# Side-chain recognition between a minibinder and XisI

The target, the bacterial protein XisI: MDRINNYREIIQKIILSYTKIPYPDENIKLETVFDTQQDRYLLMIVGREKINSKYSATKRVHGCLIHVDIWDDKIWIQQDGTEEGIARDLLDAGITKDKIVLAFYDPQIREETGFAIA

The starting design, a 66-residue minibinder: EIVRDRPVEVELEGDKLKIRFDDRVIVKEIVQPSAEFLMIRDGDYVFFLERDGDSYRALKAKELKR

The predicted pose of the binder on its target:
Amino acid sequence: MDRINNYREIIQKIILSYTKIPYPDENIKLETVFDTQQDRYLLMIVGREKINSKYSATKRVHGCLIHVDIWDDKIWIQQDGTEEGIARDLLDAGITKDKIVLAFYDPQIREETGFAIA
Amino acid sequence: EIVRDRPVEVELEGDKLKIRFDDRVIVKEIVQPSAEFLMIRDGDYVFFLERDGDSYRALKAKELKR
Repeated sequence: MDRINNYREIIQKIILSYTKIPYPDENIKLETVFDTQQDRYLLMIVGREKINSKYSATKRVHGCLIHVDIWDDKIWIQQDGTEEGIARDLLDAGITKDKIVLAFYDPQIREETGFAIA
Repeated sequence: EIVRDRPVEVELEGDKLKIRFDDRVIVKEIVQPSAEFLMIRDGDYVFFLERDGDSYRALKAKELKR
């Protein structure tokens, strides 16, 4: 129990650290979605991109930058739009490789990473 | 509006992302080249990229204000 609560705190802190990057305050923002009941932790990018200020045309921007789950006593990285990786942030916070699943890889590729396969 | 007219070109080969803007070329290895969106920081710049076919397109590059 204390270990899983520690994972929750670490994951939320890591994701929140990515929201501190100053983004254009025009029409796009980063939104966190933290569900501690189901252990789903997401960072979304949401808004509209101006295509041409002359015509006021916009394009919808909506998607996922980061998606992390806790399941089966492990941390599952489902989507990782960071450069150096959420797994590195987790390791720096003291979580060991055997507790981290790079879920965006096929399982046979995971075997080569040193992280948990499942 | 500082970055409005800056051309930003993005190429992806495997896990290597190349971003060209101004007189710079930035080369980064990324952990998930299939990611829907990328956030790439290089010095005073942050690039938000959206998946576009087999590569990425820039969502208007932003210079971090000090």

The site on the target combines a strand surface (I45 and V61 to L65), a loop from I21 to D25, and a partly acidic stretch from Q79 to G85. The binder lays its fourth strand across this site, with F37 on the strand surface and the backbone of M39 hydrogen-bonded to target G81. Substitutions always refer to the binder.

All structures and binding effects described here come from computational prediction, not from experiment.

## Round 1: V31A/E36D

V31A/E36D is predicted to make binding about the same, so the starting design remains the running best. Alanine gives up valine's contacts with target D80, E84 and G85 but keeps the backbone hydrogen bond to target E83. The shorter acid at 36 trades a hydrogen bond to the backbone of target C64 for one to target Q79. These losses appear tolerable, or else offset.

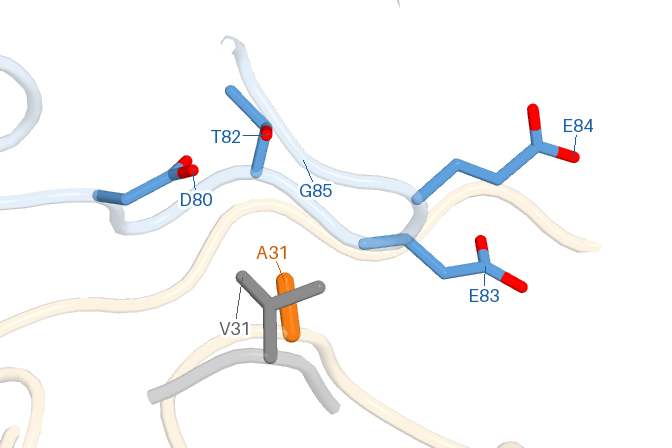
V31A near target D80, E83, E84 and G85, with the old side chain gray, the new one orange and target residues blue. Here and below, any dashes link polar atoms that lie close in one sampled model; the text goes by what most predictions agree on, which may be fewer bonds.

## Round 2: E29T/A35Q/F37K

With E29T/A35Q/F37K, predicted binding goes down sharply. Binder F37 rests on target I45, V61, H62, G63 and L65; lysine loses V61 and H62 and brings a charge onto a largely nonpolar surface, a likely cause. New hydrogen bonds from binder Q35 to the backbone of target C64 and L65 do not rescue the variant. Position 29 remains peripheral.

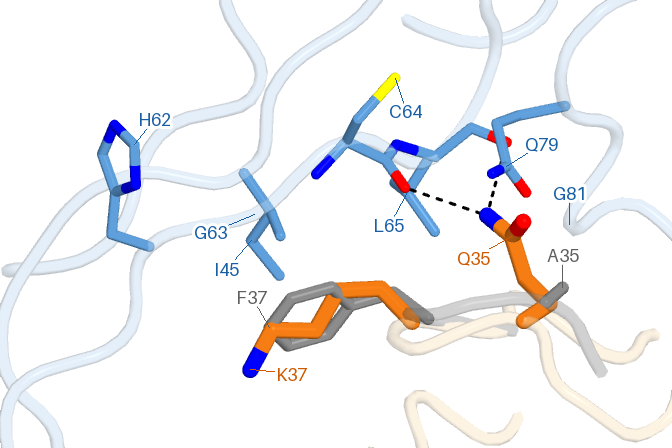
F37K and A35Q with target I45, H62, G63, C64, L65 and Q79.

## Round 3: V31I/V46A

Should V31I/V46A be made, recognition of the target is expected to deteriorate. Isoleucine preserves valine's contacts and adds a backbone hydrogen bond to target Y105. Alanine at 46, however, scarcely reaches target I21, against which valine sits. The lost hydrophobic contact is the more evident suspect, though neither substitution is tested alone.

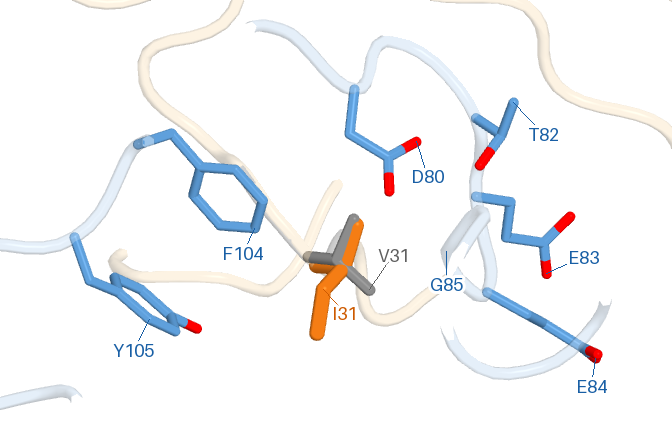
V31I with target D80, E83, E84, G85 and Y105.

## Round 4: Q32R/E36D/F37M

Q32R/E36D/F37M against the running best gives a large predicted advantage to the running best. Binder R32 forms a salt bridge with target D80 but loses glutamine's hydrogen bond to target Q79, and neighboring V31 loses its backbone bond to target E83. Binder D36 no longer bonds to target C64. Methionine at 37 is nonpolar, yet it too misses target V61 and H62, suggesting that shape matters there.

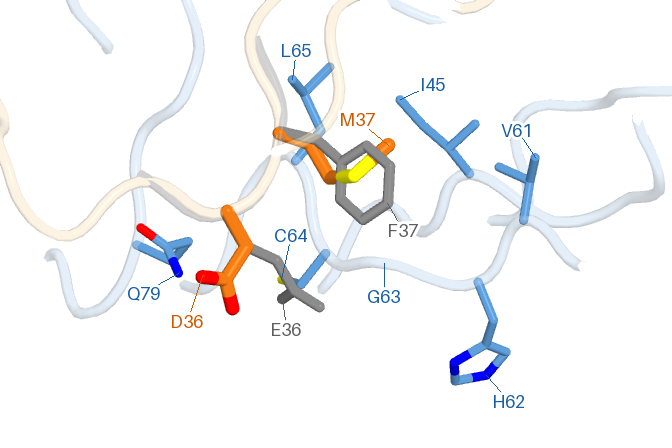
F37M and E36D with target I45, V61, H62, G63, C64 and Q79.

## Round 5: M39L/K62F

The predicted verdict on M39L/K62F is an improved binder, and it becomes the running best. Leucine retains methionine's contacts with target I21 and L65 and the backbone bond to target G81. Phenylalanine at 62 keeps lysine's contact with target P24 and extends to target I21. An aromatic ring suits these nonpolar side chains, and leucine has less flexibility to surrender than methionine; either could contribute.

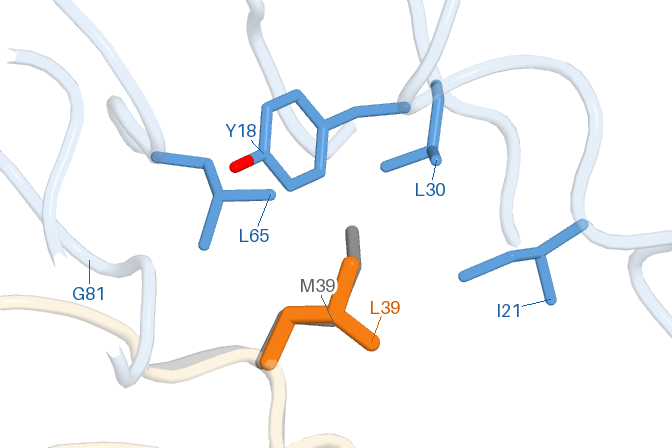
M39L with target Y18, I21, L65 and G81.

## Round 6: V27E/L59I/K65P

V27E/L59I/K65P makes predicted binding stronger, and all three substitutions are carried forward. Where leucine at 59 meets only target V61, isoleucine also reaches target I28 and E49, and its branched shape suits a strand. Proline at 65 settles against target P22, whereas lysine had no lasting partner. Position 27 stays off the interface, so the added nonpolar contact at 59 and 65 is the likelier explanation.

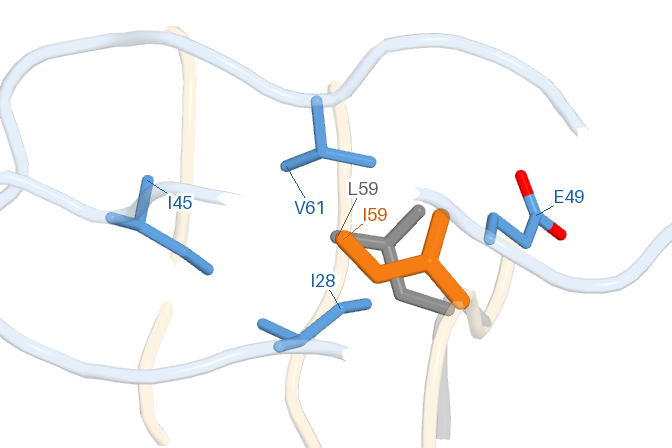
L59I with target I28, I45, E49 and V61.

## Round 7: I30Q/V46A/P65E

What happens to predicted binding with I30Q/V46A/P65E is that it goes down. Each substitution withdraws a nonpolar contact: binder position 30 leaves target E83, 46 recedes from target I21, and 65 only grazes target P22. The backbone bond from binder V31 to target E83 also disappears. The cost may be spread across all of these.

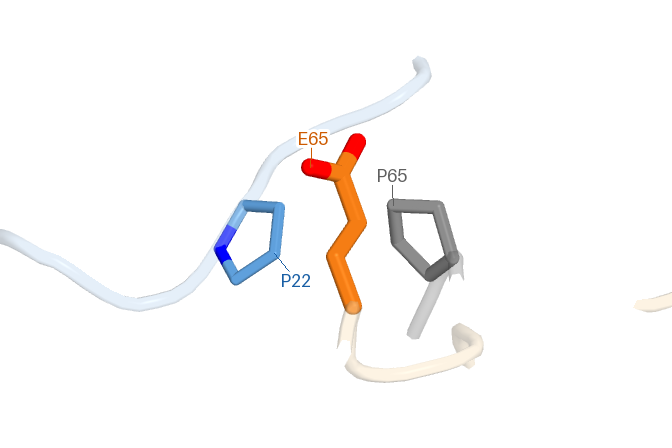
P65E beside target P22.

## Round 8: E36K/L38H/R57G

Should E36K/L38H/R57G be made, modelled recognition will deteriorate severely. Glycine removes the salt bridge between binder R57 and target E49, and it is a poor strand former as well. Histidine at 38 loses leucine's close fit against target G81. Position 36 only brushes target Q79 with either charge, which points toward the other two substitutions.

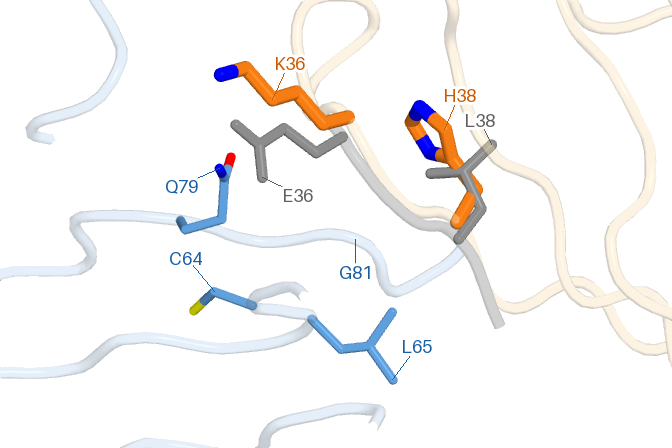
L38H and E36K with target C64, L65, Q79 and G81.

## Round 9: R6E/K18T/K60L

Between R6E/K18T/K60L and the running best, the prediction is roughly a tie, and the running best stands. Binder positions 6 and 18 lie outside the interface. Binder K60 contacts target P24 and I28, forms a salt bridge with D25 and hydrogen-bonds to N27, while leucine keeps only a faint touch on I28. Those polar bonds seem to be worth little overall, perhaps because water competes for them.

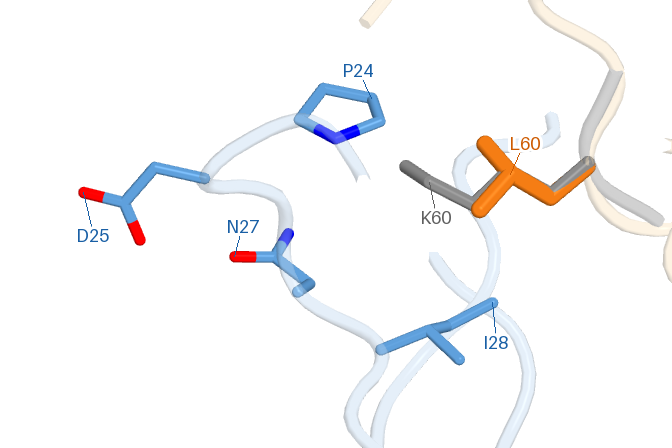
K60L with target P24, D25, N27 and I28.

## Round 10: L38F/K60E

L38F/K60E is computed to be an impaired binder. Glutamate at 60 forfeits lysine's contacts, as leucine did, but also places a negative charge near target D25. Phenylalanine at 38 adds target T82 to its contact with G81, while binder V31 loses its backbone bond to target E83. Charge repulsion and a disturbed loop are both plausible causes.

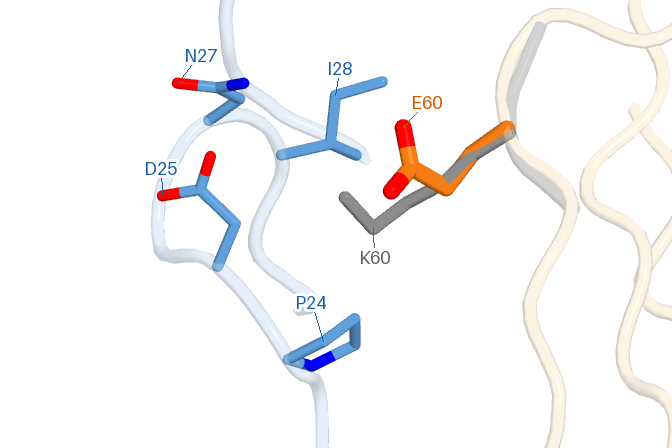
K60E with target P24, D25, N27 and I28.

## Round 11: I30F/E36D/F37M

I30F/E36D/F37M is expected to make binding weaker. Methionine at 37 again exchanges target V61 and H62 for C64 and L65. Phenylalanine at 30 holds target E83 more loosely than isoleucine does, and the backbone bond from binder V31 is lost. Binder D36 gains a hydrogen bond to target Q79, as in the neutral round 1, so suspicion falls mainly on 37 and 30.

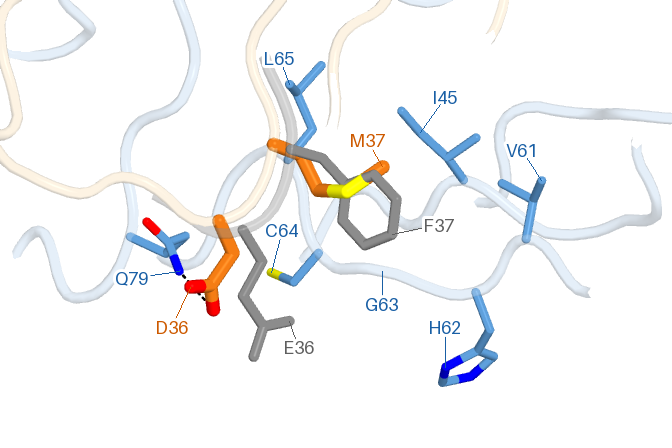
F37M and E36D with target I45, V61, H62, C64, L65 and Q79.

## Round 12: I30R/V46M/K60T

With I30R/V46M/K60T, predicted binding falls. Arginine at 30 finds no stable partner despite the acidic target loop nearby, and binder V31 again loses its backbone bond to target E83. Methionine at 46 maintains the contact with target I21, while threonine at 60 merely skims target D25. Disturbance around position 30 is a reasonable explanation, but it is not isolated.

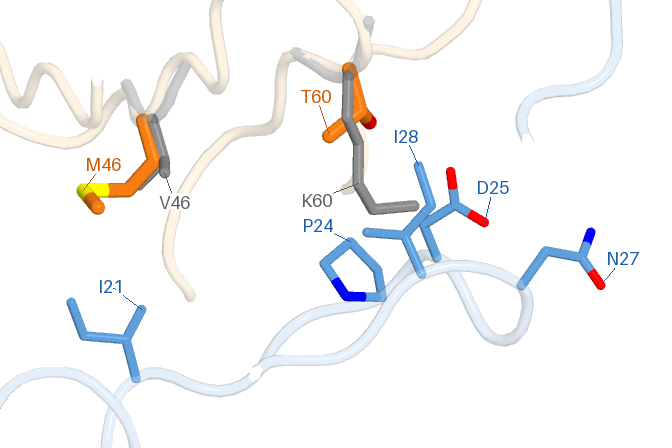
K60T and V46M with target I21, P24, D25, N27 and I28.

## Round 13: L38T/R57K/I59W

Should L38T/R57K/I59W be made, recognition is predicted to deteriorate greatly. Lysine at 57 keeps arginine's charge but loses its salt bridge to target E49, while remaining near the like-charged target K59. Tryptophan at 59 loses all of isoleucine's contacts, probably because it is too bulky for the space beside target V61. Threonine at 38 loosens the fit against target G81.

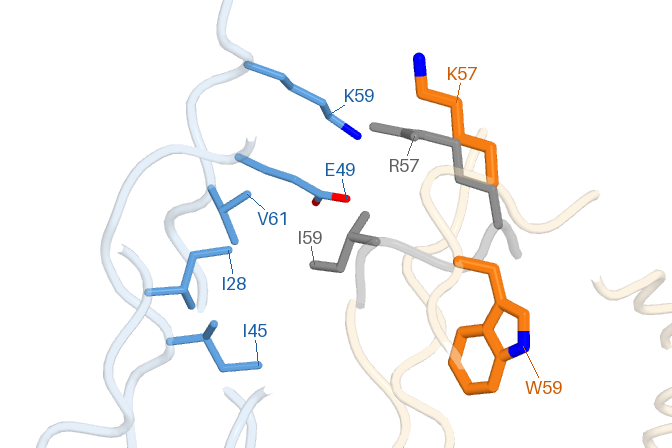
I59W and R57K with target I28, E49, K59 and V61.

## Round 14: V31T/F37G/F48M

V31T/F37G/F48M against the running best leaves the running best far ahead in predicted binding. The variant cannot be placed reliably on the target, so its contacts are unknown. Glycine removes the ring that covers target I45 and V61 to G63, plausibly the greatest loss. Methionine also replaces the ring at 48, which met target Y23, I28, L30 and I45, and threonine adds polarity at 31.

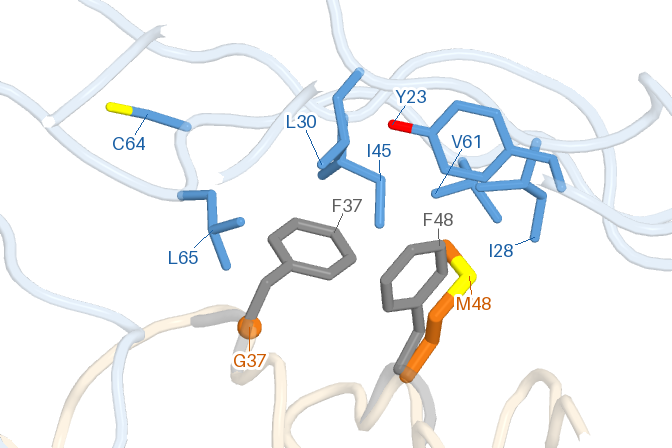
F37G and F48M, laid onto the earlier design's pose, with target Y23, I28, L30, I45 and V61.

## Round 15: E1K/E36Y/L39E

The computed verdict on E1K/E36Y/L39E is a badly impaired binder. Glutamate at 39 keeps the backbone bond to target G81 and the contact with L65, but loses target Y18 and I21. A carboxylate in this hydrophobic spot probably pays heavily for shedding water. Position 1 lets go of target P24, and position 36 remains marginal.

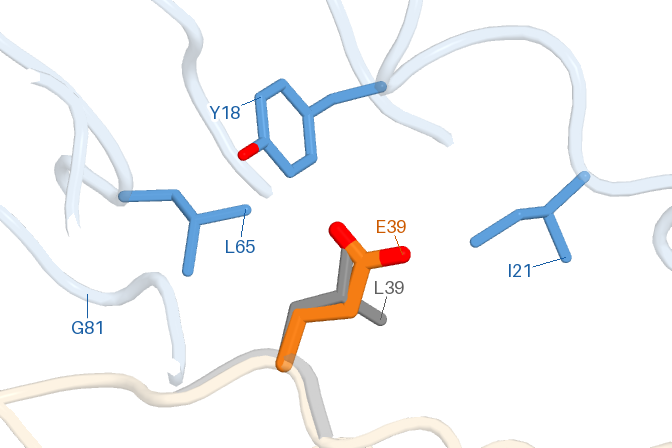
L39E with target Y18, I21, L65 and G81.

## Round 16: E36Y/F37L

E36Y/F37L makes modelled binding weaker. Tyrosine at 36, like glutamate, hardly engages target Q79, which leaves position 37 as the likely cause. Leucine retains target I45 and G63 and picks up C64 and L65, but it misses V61 and H62. Hydrophobicity alone does not appear to replace the reach of a flat ring.

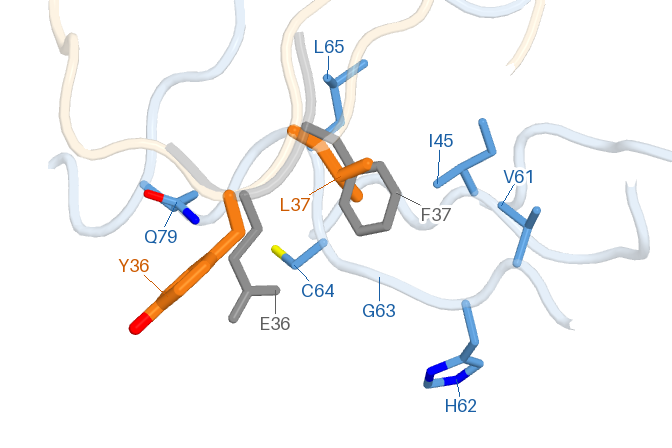
F37L and E36Y with target I45, V61, H62, G63, L65 and Q79.

## Round 17: I40Y/R57H/L64E

Under I40Y/R57H/L64E, binding is expected to go down. Histidine at 57 reduces the salt bridge with target E49 to a hydrogen bond. Binder Y40 still meets target E83, and binder E64 still meets target P22, although an acid is a less natural partner for proline than leucine is. The backbone bond from binder V31 is also lost, so several small costs may add up.

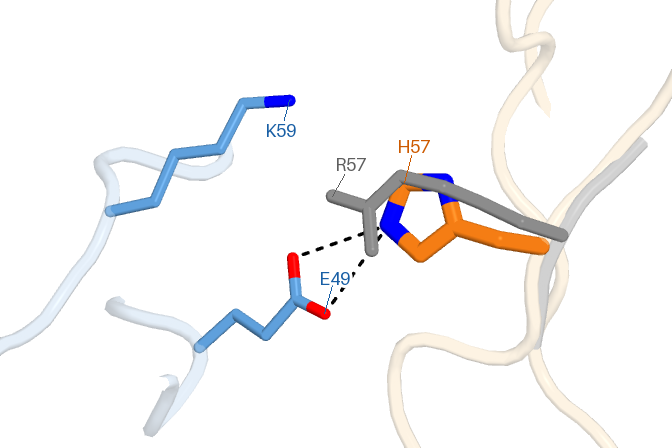
R57H with target E49 and K59.

## Round 18: R4Q/F37V/I59N

Should R4Q/F37V/I59N be made, predicted recognition will deteriorate steeply. Valine at 37 falls short of target V61 and H62. Polar asparagine at 59 retains target V61 but loses I28 and E49, so neighboring parts of the strand surface lose cover together. Position 4 gives up only a glancing contact, and new hydrogen bonds from binder E36 do not compensate.

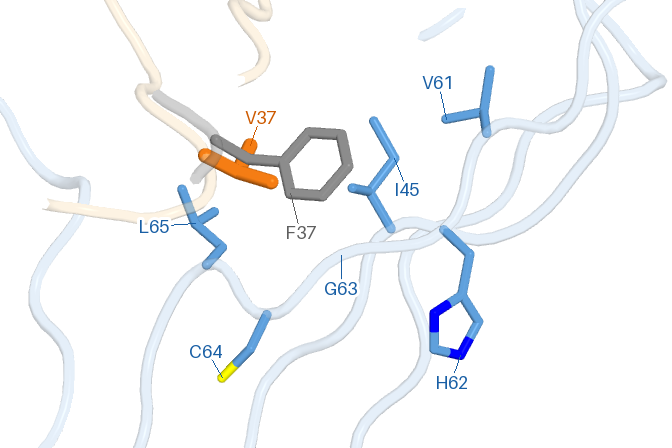
F37V with target I45, V61, H62, G63, C64 and L65.

## Round 19: E1S/F48L/K60L

E1S/F48L/K60L against the running best gives the predicted advantage to the variant, which is carried forward. Serine at 1 drops the contact with target P24 but removes an acid from beside target D25. Leucine at 48 keeps only target I45 among phenylalanine's partners. Leucine at 60 now lies against target D25 and I28, more closely than in round 9. Relieved repulsion or a better local fit may help, but the contacts do not clearly explain the gain.

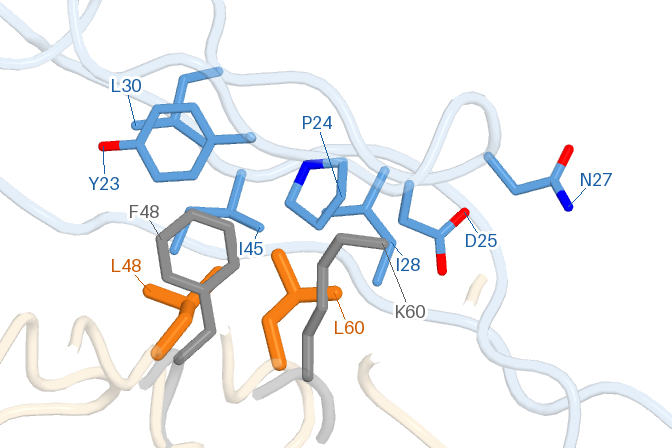
K60L and F48L with target Y23, D25, I28, L30 and I45.

## What XisI wants from a binder

The overall best design carries E1S/V27E/M39L/F48L/L59I/K60L/K62F/K65P. It has a confidently modelled interface and is predicted to bind far better than the start.

Its sequence: SIVRDRPVEVELEGDKLKIRFDDRVIEKEIVQPSAEFLLIRDGDYVFLLERDGDSYRAILAFELPR

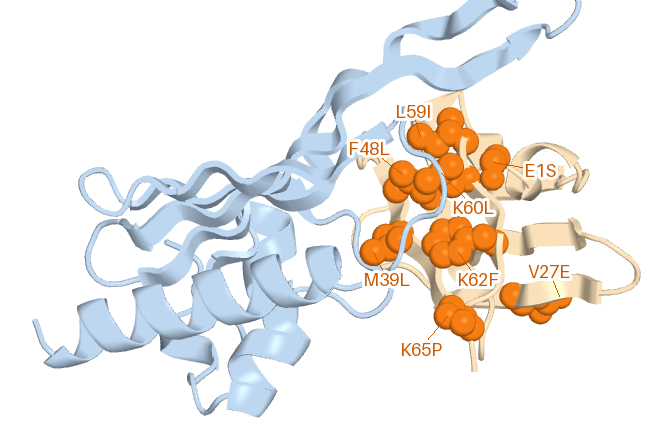
The whole final complex, with the target pale blue, the binder pale orange and side chains that differ from the start as orange spheres.

The predictions favor a nonpolar center with well-matched shapes. Phenylalanine at binder position 37, spanning target I45 and V61 to G63, has the strongest support: every variant replacing it fares worse, although none changes it alone. Beside it, the favored residues are leucine at 38 against target G81, and leucine at 39 against target Y18 and L65, with its backbone bonded to G81. Compact, branched side chains suit position 59 (isoleucine, on target V61) and position 46 (valine, on target I21).

Along the target loop from I21 to D25, the predictions favor nonpolar partners: binder L60, F62, L64 and P65. Arginine at 57, paired with target E49, is the best-supported charged residue. Binder K28, V31, Q32 and I40 hold the target stretch around E83. Isoleucine at 30 also seems worth keeping, even though its direct contact is absent from the final model.

The predictions disfavor charge at 37 or 39, a bulky or polar residue at 59, alanine at 46, and acids facing target D25. Added hydrogen bonds and salt bridges at the rim do not rescue variants that weaken the center.